# Designing a nanobody against a Burkholderiaceae DUF1488 domain-containing protein

Target sequence: MTSKLSIHAAISADRASVSFVAFSREQAIQCNITRKALEQYFWAPVGASDERLLKALSDGYERISARVHRKFLAHPSTSIYLDVIDFSS

Starting nanobody, numbered sequentially along the chain: QVQLVESGGGLVQAGGSLRLSCAASGRTDSIAAVGWYRQAPGKQRELVAAIWNNGLTGYGDFVKGRFTISRGNAKNTVYLQMNSLSVEDTAVYYCAAQDPSSPNPGVVRLRGMSYWGQGTQVTVSS

Modelled complex:
Amino acid sequence: MTSKLSIHAAISADRASVSFVAFSREQAIQCNITRKALEQYFWAPVGASDERLLKALSDGYERISARVHRKFLAHPSTSIYLDVIDFSS
Amino acid sequence: QVQLVESGGGLVQAGGSLRLSCAASGRTDSIAAVGWYRQAPGKQRELVAAIWNNGLTGYGDFVKGRFTISRGNAKNTVYLQMNSLSVEDTAVYYCAAQDPSSPNPGVVRLRGMSYWGQGTQVTVSS
């Protein structure tokens, strides 16, 4: 649980997305996730404060990082950008 | 061409601190990201920390807030400040750099690094 305190993240200037790093033993992937995805799938209330948004990212980090790594495997030459579509069935 | 030289390794008692430096020379304007890796005897090389040109950083879970990666003012040197060291941190530490022409410059990974240093030994005694 406290191991996720090493996550470094930056909220975009328009506050519509969060930049962060999905870290594993052998690699680190710079990526983004939209506010909408955090609000819809990761327990950030609609209109969440920056602190609540970052908490949602931190609490969901394992699931979010797994999706980043999966998307990277499929598209290794593109920037990784997660939106609501990446978490829908 | 870029040459990387690590320094700052050595013997330190558990609980102690070391600061590793990675000095780059040559075409340093072609460095997009720097990663610190470590390799203990009999183990695979693992990523410790990474820093990109936009200032984002990432750390392995085992770091637990003890290490900080940073750039010097001239941006030719990257540091790894290591505090609260334990015997499990004993390893050879390598810096590695990725140039902007890599297939995905937003990714630091072992097989994608363009340049490697020779390594510096860190030994933590109990």

Nothing here is measured in the laboratory: all structures and effects on binding are computed predictions.

## CDR2 and CDR3 along the target's strands

What do Trp52Phe and Gly58Val do in CDR2, where Trp52 rests on target Val21, Ala28 and Gln30, and Gly58 grazes target Val21 and Phe23?

Predicted binding is reduced relative to the starting design, which is the running best until a mutant beats it. No reliable pose emerges. A smaller ring may cover less of the strands, or valine may crowd them.

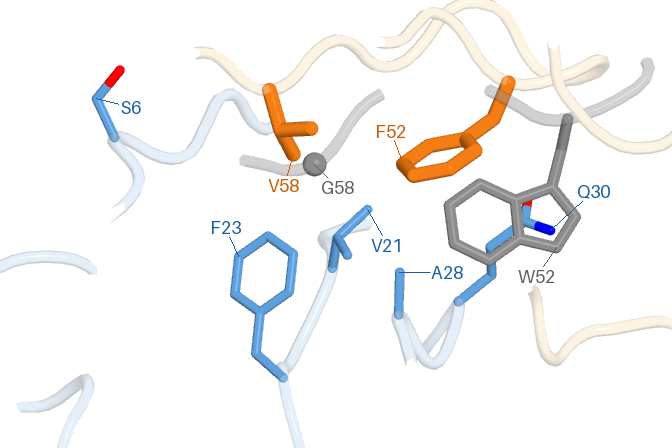
Trp52Phe and Gly58Val near target Val21, Phe23, Ala28 and Gln30, with old side chains gray, new ones orange and target residues blue. Here and below, any dashes link polar atoms that lie close in one sampled model; the text goes by what most predictions agree on, which may be fewer bonds.

In CDR3, Val108 forms a backbone hydrogen bond with target Ala28, and Arg109 lies against target Gln27. How do Val108Tyr and Arg109Leu fare?

The predicted loss is large, and the mutant cannot be placed with confidence. Tyrosine may be too bulky here, or leucine a poor partner for the polar glutamine.

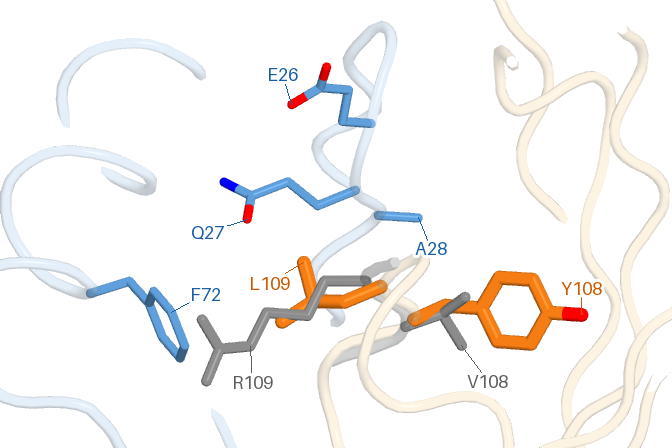
Val108Tyr and Arg109Leu beside target Glu26, Gln27, Ala28 and Phe72.

Do Asp99Ser, Pro100Lys and Ser114Ala matter, at CDR3 positions with no steady target contact?

Predicted binding is essentially unchanged. The new residues also stay off the target, which probably explains this, although binder Leu56 picks up target His8 and Phe20.

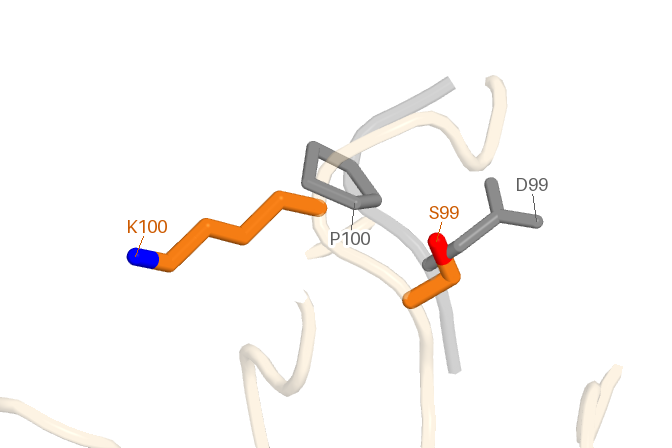
Asp99Ser and Pro100Lys, with no target residue near enough to show.

Binder Gly58 only brushes target Val21 and Phe23, while Val107 sits on target Ile29 and Phe72. What follows from Gly58Trp with Val107Ile?

This mutant scores below the running best. Trp58 covers target Val21, Phe23 and Ala28, and Ile107 adds target Gln27. However, framework Leu47 loses target Gln27 and Ala28, and binder Asn54 loses its hydrogen bond to target Gln30. The added bulk seems to displace existing contacts.

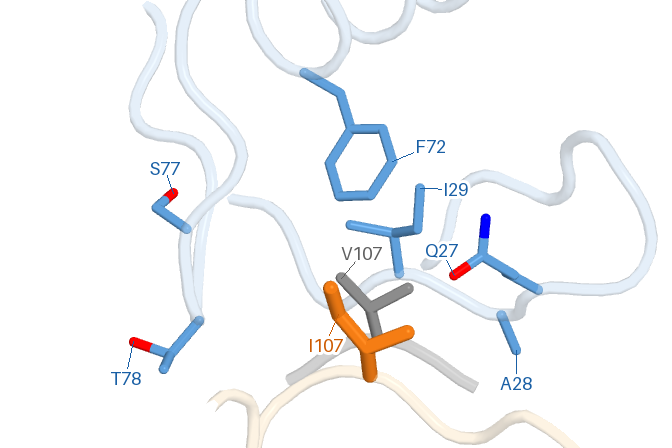
Val107Ile among target Gln27, Ile29 and Phe72.

## The target's loops and the neighbouring strands

How does CDR3 take Pro103Gly and Asn104Leu, given that Pro103 skims target Ser77 and Asn104 hydrogen-bonds to the backbone of target Pro76?

The mutant scores about level with the running best. Gly103 has no steady contact, Leu104 lies against target Phe72, Ser77 and Thr78, and binder Gly106 and Val107 also reach that threonine. The new contacts may simply offset the lost bond.

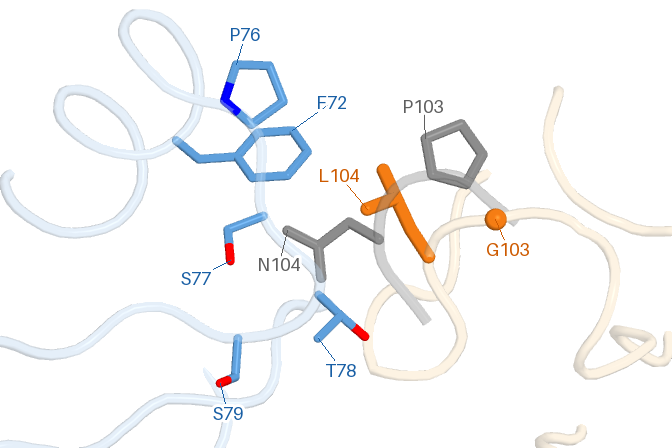
Pro103Gly and Asn104Leu by target Phe72, Pro76, Ser77 and Thr78.

Binder Leu56 leans on target Gln30, and Gly58 lies just within reach of target Val21 and Phe23. What about Leu56Phe with Gly58Lys?

Predicted binding is greatly reduced, with no dependable pose. Burying a long, charged lysine against hydrophobic residues is a plausible cause, though the phenylalanine may contribute.

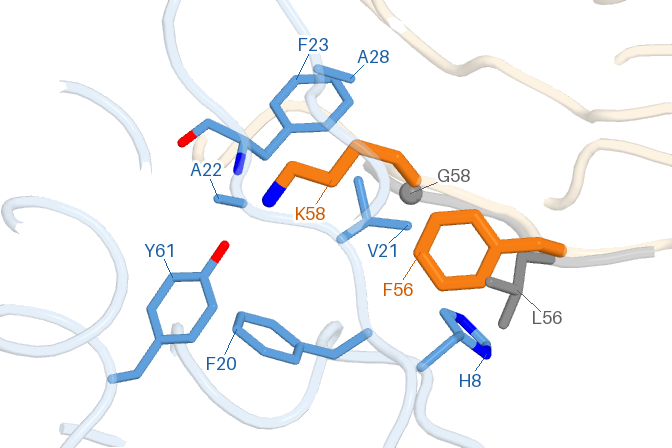
Leu56Phe and Gly58Lys laid onto the earlier design's pose, near target His8, Phe20, Val21 and Phe23.

What happens with Pro103His, Asn104Tyr and Val108Met, which replace a light touch on target Ser77 and residues bonded to the backbones of target Pro76 and Ala28?

There is no clear predicted gain or loss. His103 grazes target Thr78, Tyr104 rests on target Phe72, Pro76 and Ser77, and Met108 keeps the backbone bond. That bond needs no particular side chain, which may be why a flexible methionine fits.

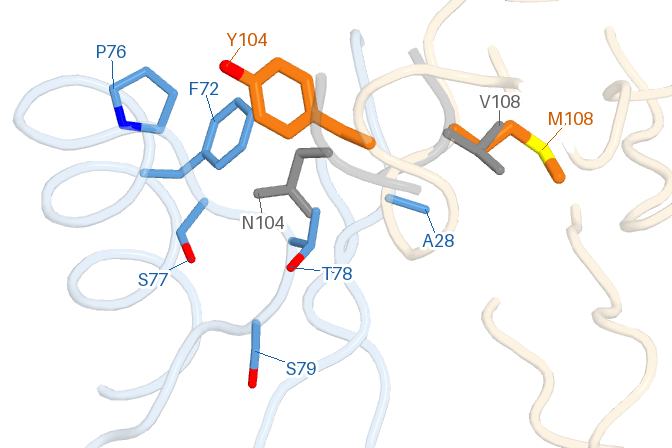
Asn104Tyr and Val108Met with target Ala28, Phe72, Pro76 and Ser77.

## Around target His8 and Gln30

Binder Tyr59 lies on target His8, while Gly58 makes glancing contact with target Val21 and Phe23. How do Gly58Glu and Tyr59Ala perform?

They bring a predicted loss and leave the pose uncertain. Glutamate would put charge against a nonpolar patch, and alanine removes the ring that meets the histidine, so either could be responsible.

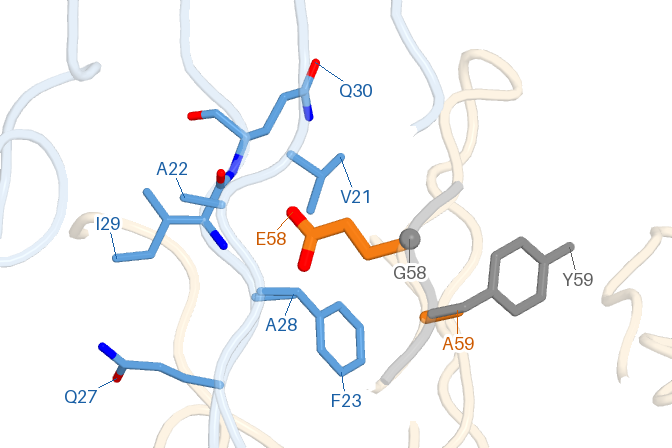
Gly58Glu and Tyr59Ala laid onto the earlier design's pose, near target Val21, Phe23 and Ala28.

What comes of Asn54Asp and Thr57Ile, where Asn54 hydrogen-bonds to target Gln30 and Thr57 scarcely reaches target His8 and Val21?

Predicted binding stays about the same. Asp54 keeps the bond, presumably because it too can accept one from glutamine. Ile57 rests on target His8 and bonds to it through its own backbone, without evident benefit.

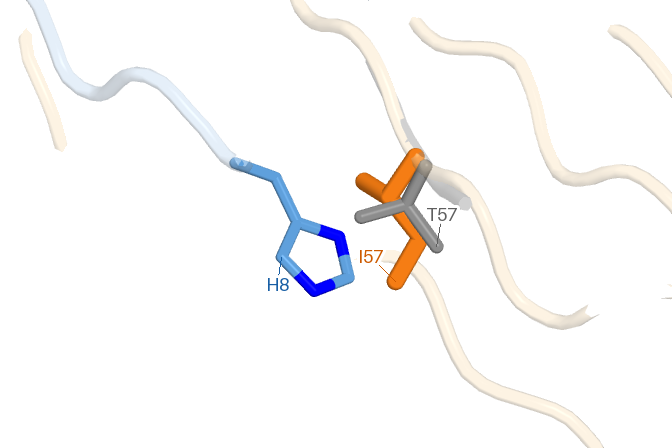
Thr57Ile next to target His8.

Binder Thr57 grazes target His8 and Val21, and Gly106 pairs backbone to backbone with target Gln30. What is the effect of Thr57Ala with Gly106Asn?

Predicted binding is greatly improved, and this mutant becomes the running best. Ala57 settles against target His8. Asn106 keeps the backbone pairing, packs against target Gln30 and adds hydrogen bonds to it and to target Ser79. An amide reaching polar partners that glycine cannot is a likely reason, though the two mutations are not tested apart.

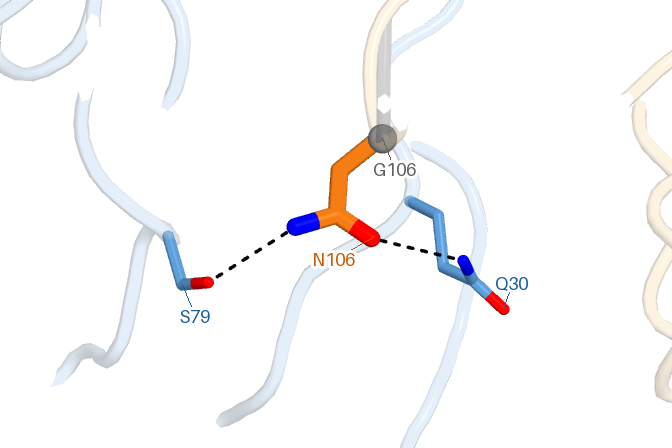
Gly106Asn with target Gln30 and Ser79.

Binder Ala57 now touches target His8, while Asn104 bonds to the backbones of target Pro76 and Thr78 and touches Ser77 between them. Where do Ala57Ser and Asn104Tyr lead?

Predicted binding is effectively unchanged. Ser57 only brushes target His8 and Val21, and Tyr104 lies on target Phe72, Pro76 and Ser77. Binder Asn106 trades its bond to target Ser79 for one to the backbone of target Thr78. These exchanges appear to balance.

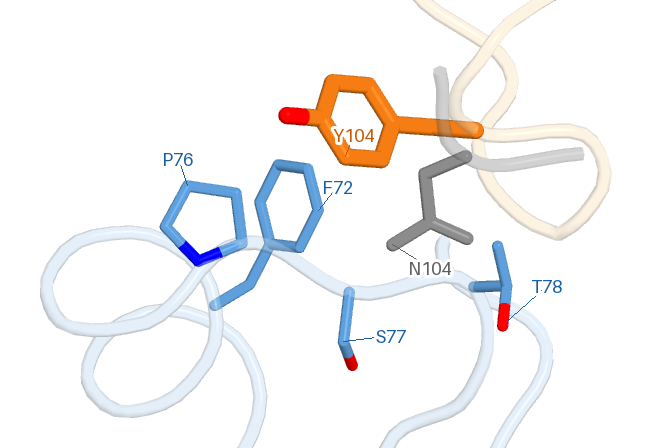
Asn104Tyr beside target Phe72, Pro76, Ser77 and Thr78.

## CDR3 and its flanks

Neither Gln98 nor Pro100 of the binder steadily contacts the target. What do Gln98Leu and Pro100Lys do?

The mutant scores above the running best and replaces it. The contacts do not explain why: neither new residue engages the target, and binder Asn104 loses its bond to target Thr78. An effect on loop shape is possible.

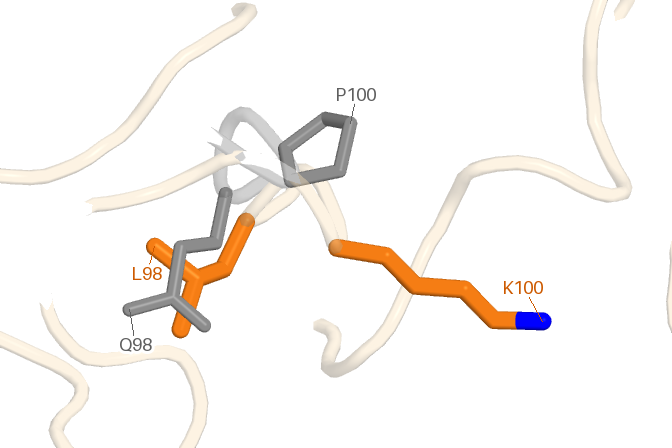
Gln98Leu and Pro100Lys, with no target residue close enough to draw.

How do Ala50Tyr and Val107Tyr fare, when Ala50 in CDR2 lightly touches target Phe23 and Ala28, and Val107 nestles among target Gln27, Ile29 and Phe72?

They score far below the running best, and no trustworthy pose is found. One or both sites probably lack room for an aromatic ring.

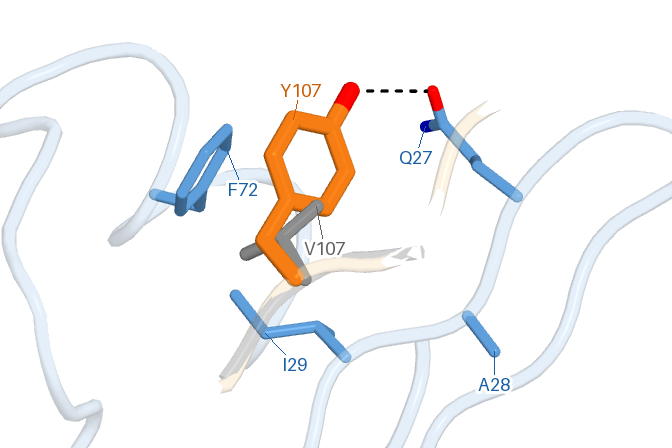
Val107Tyr among target Gln27, Ala28, Ile29 and Phe72.

Binder Asn106 now hydrogen-bonds only to target Gln30, while Pro105 and Gly112 have no steady contact. What results from Pro105Thr, Asn106Asp and Gly112Asp?

A predicted gain makes this the running best. Asp106 keeps those bonds, packs against target Gln30 and restores the bond to target Ser79. Thr105 grazes target Gln30, Asp112 stays clear, and binder Arg109 gains target Phe72. A carboxylate may suit the target's amide and hydroxyl donors, but credit cannot be divided among the three mutations.

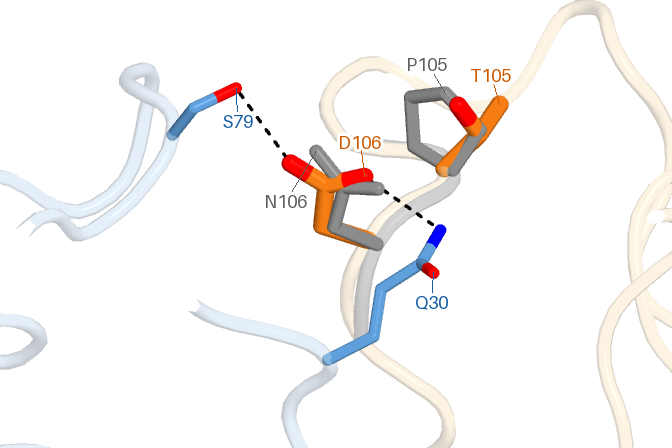
Asn106Asp and Pro105Thr near target Gln30 and Ser79.

## Where CDR2 and CDR3 meet the target's polar residues

What about Ala57Thr with Asp106Ala, given that Ala57 rests on target His8 and Asp106 bonds to target Gln30 and Ser79?

Predicted binding is reduced. Ala106 retains the backbone pairing and packing with target Gln30 but cannot make side-chain hydrogen bonds. Thr57 gains bonds to target His8, so the missing carboxylate seems the likelier cause.

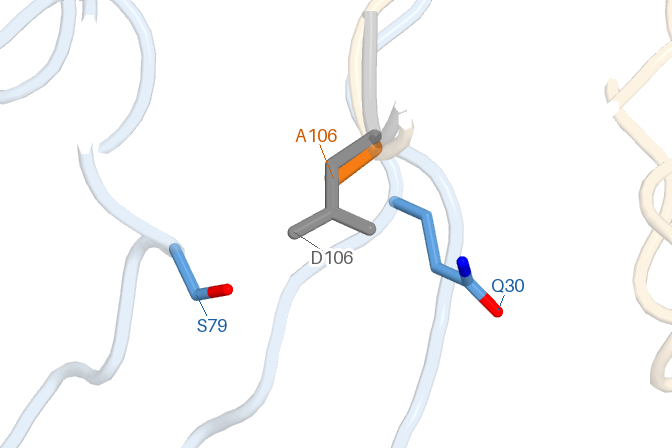
Asp106Ala beside target Gln30 and Ser79.

Binder Gly55 has no steady contact, Leu56 lies on target Ala9, Ser19 and Phe20, and Ala57 meets target His8. How does CDR2 take Gly55Gln, Leu56Val and Ala57Gln?

The result is a large predicted loss, without a reliable pose. Replacing glycine may strain the turn, valine may fall short of leucine's partners, or Gln57 may crowd the histidine.

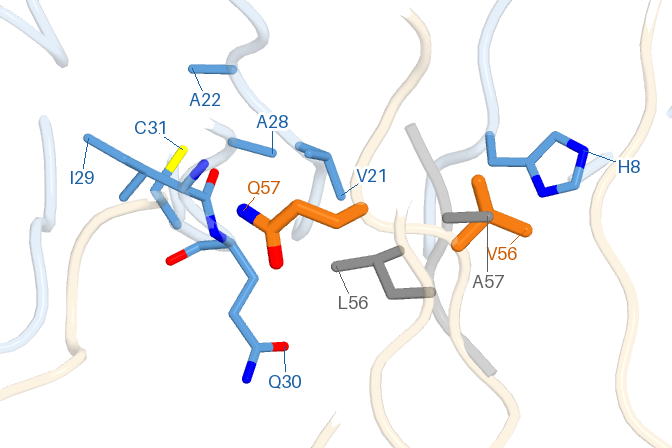
Leu56Val and Ala57Gln laid onto the earlier design's pose, near target His8, Val21 and Gln30.

## The whole interface

The best design carries Thr57Ala, Gln98Leu, Pro100Lys, Pro105Thr, Gly106Asp (by way of asparagine) and Gly112Asp. It scores far above the start, and its interface is predicted with confidence.

Final sequence: QVQLVESGGGLVQAGGSLRLSCAASGRTDSIAAVGWYRQAPGKQRELVAAIWNNGLAGYGDFVKGRFTISRGNAKNTVYLQMNSLSVEDTAVYYCAALDKSSPNTDVVRLRDMSYWGQGTQVTVSS

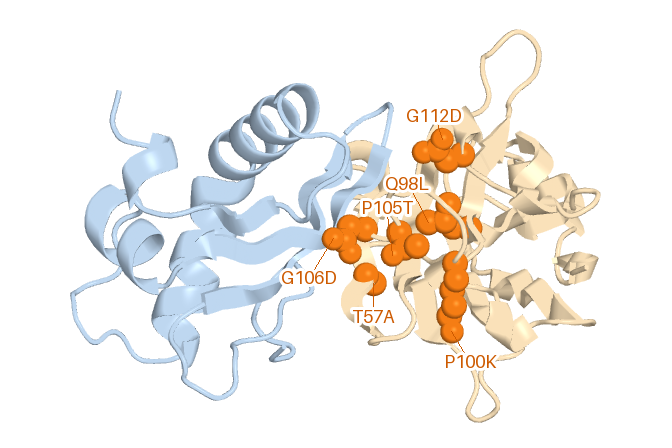
The final complex, with the target pale blue, the binder pale orange and side chains that differ from the start as orange spheres.

The predictions favor a CDR3 whose backbone pairs with target Gln30 and Ala28 through positions 106 and 108. Position 106 does best with a short hydrogen-bonding side chain, aspartate or asparagine, within reach of target Gln30 and Ser79. Beside it, a compact Val107 fits target Ile29 and Phe72, and Arg109 lies along target Gln27 and Phe72.

Elsewhere, the favored designs keep hydrophobic Leu47, Trp52 and Leu56 on the target's strands, a hydrogen-bonding residue at 54 for target Gln30, and Ala57 and Tyr59 against target His8. Binder positions 103 and 104 tolerate variety, but extra packing there brings no predicted gain.

The predictions argue against replacing binder Gly58, placing aromatic rings at 50, 56, 107 or 108, or rebuilding positions 55 to 57 at once, although each warning comes from mutations made in combination.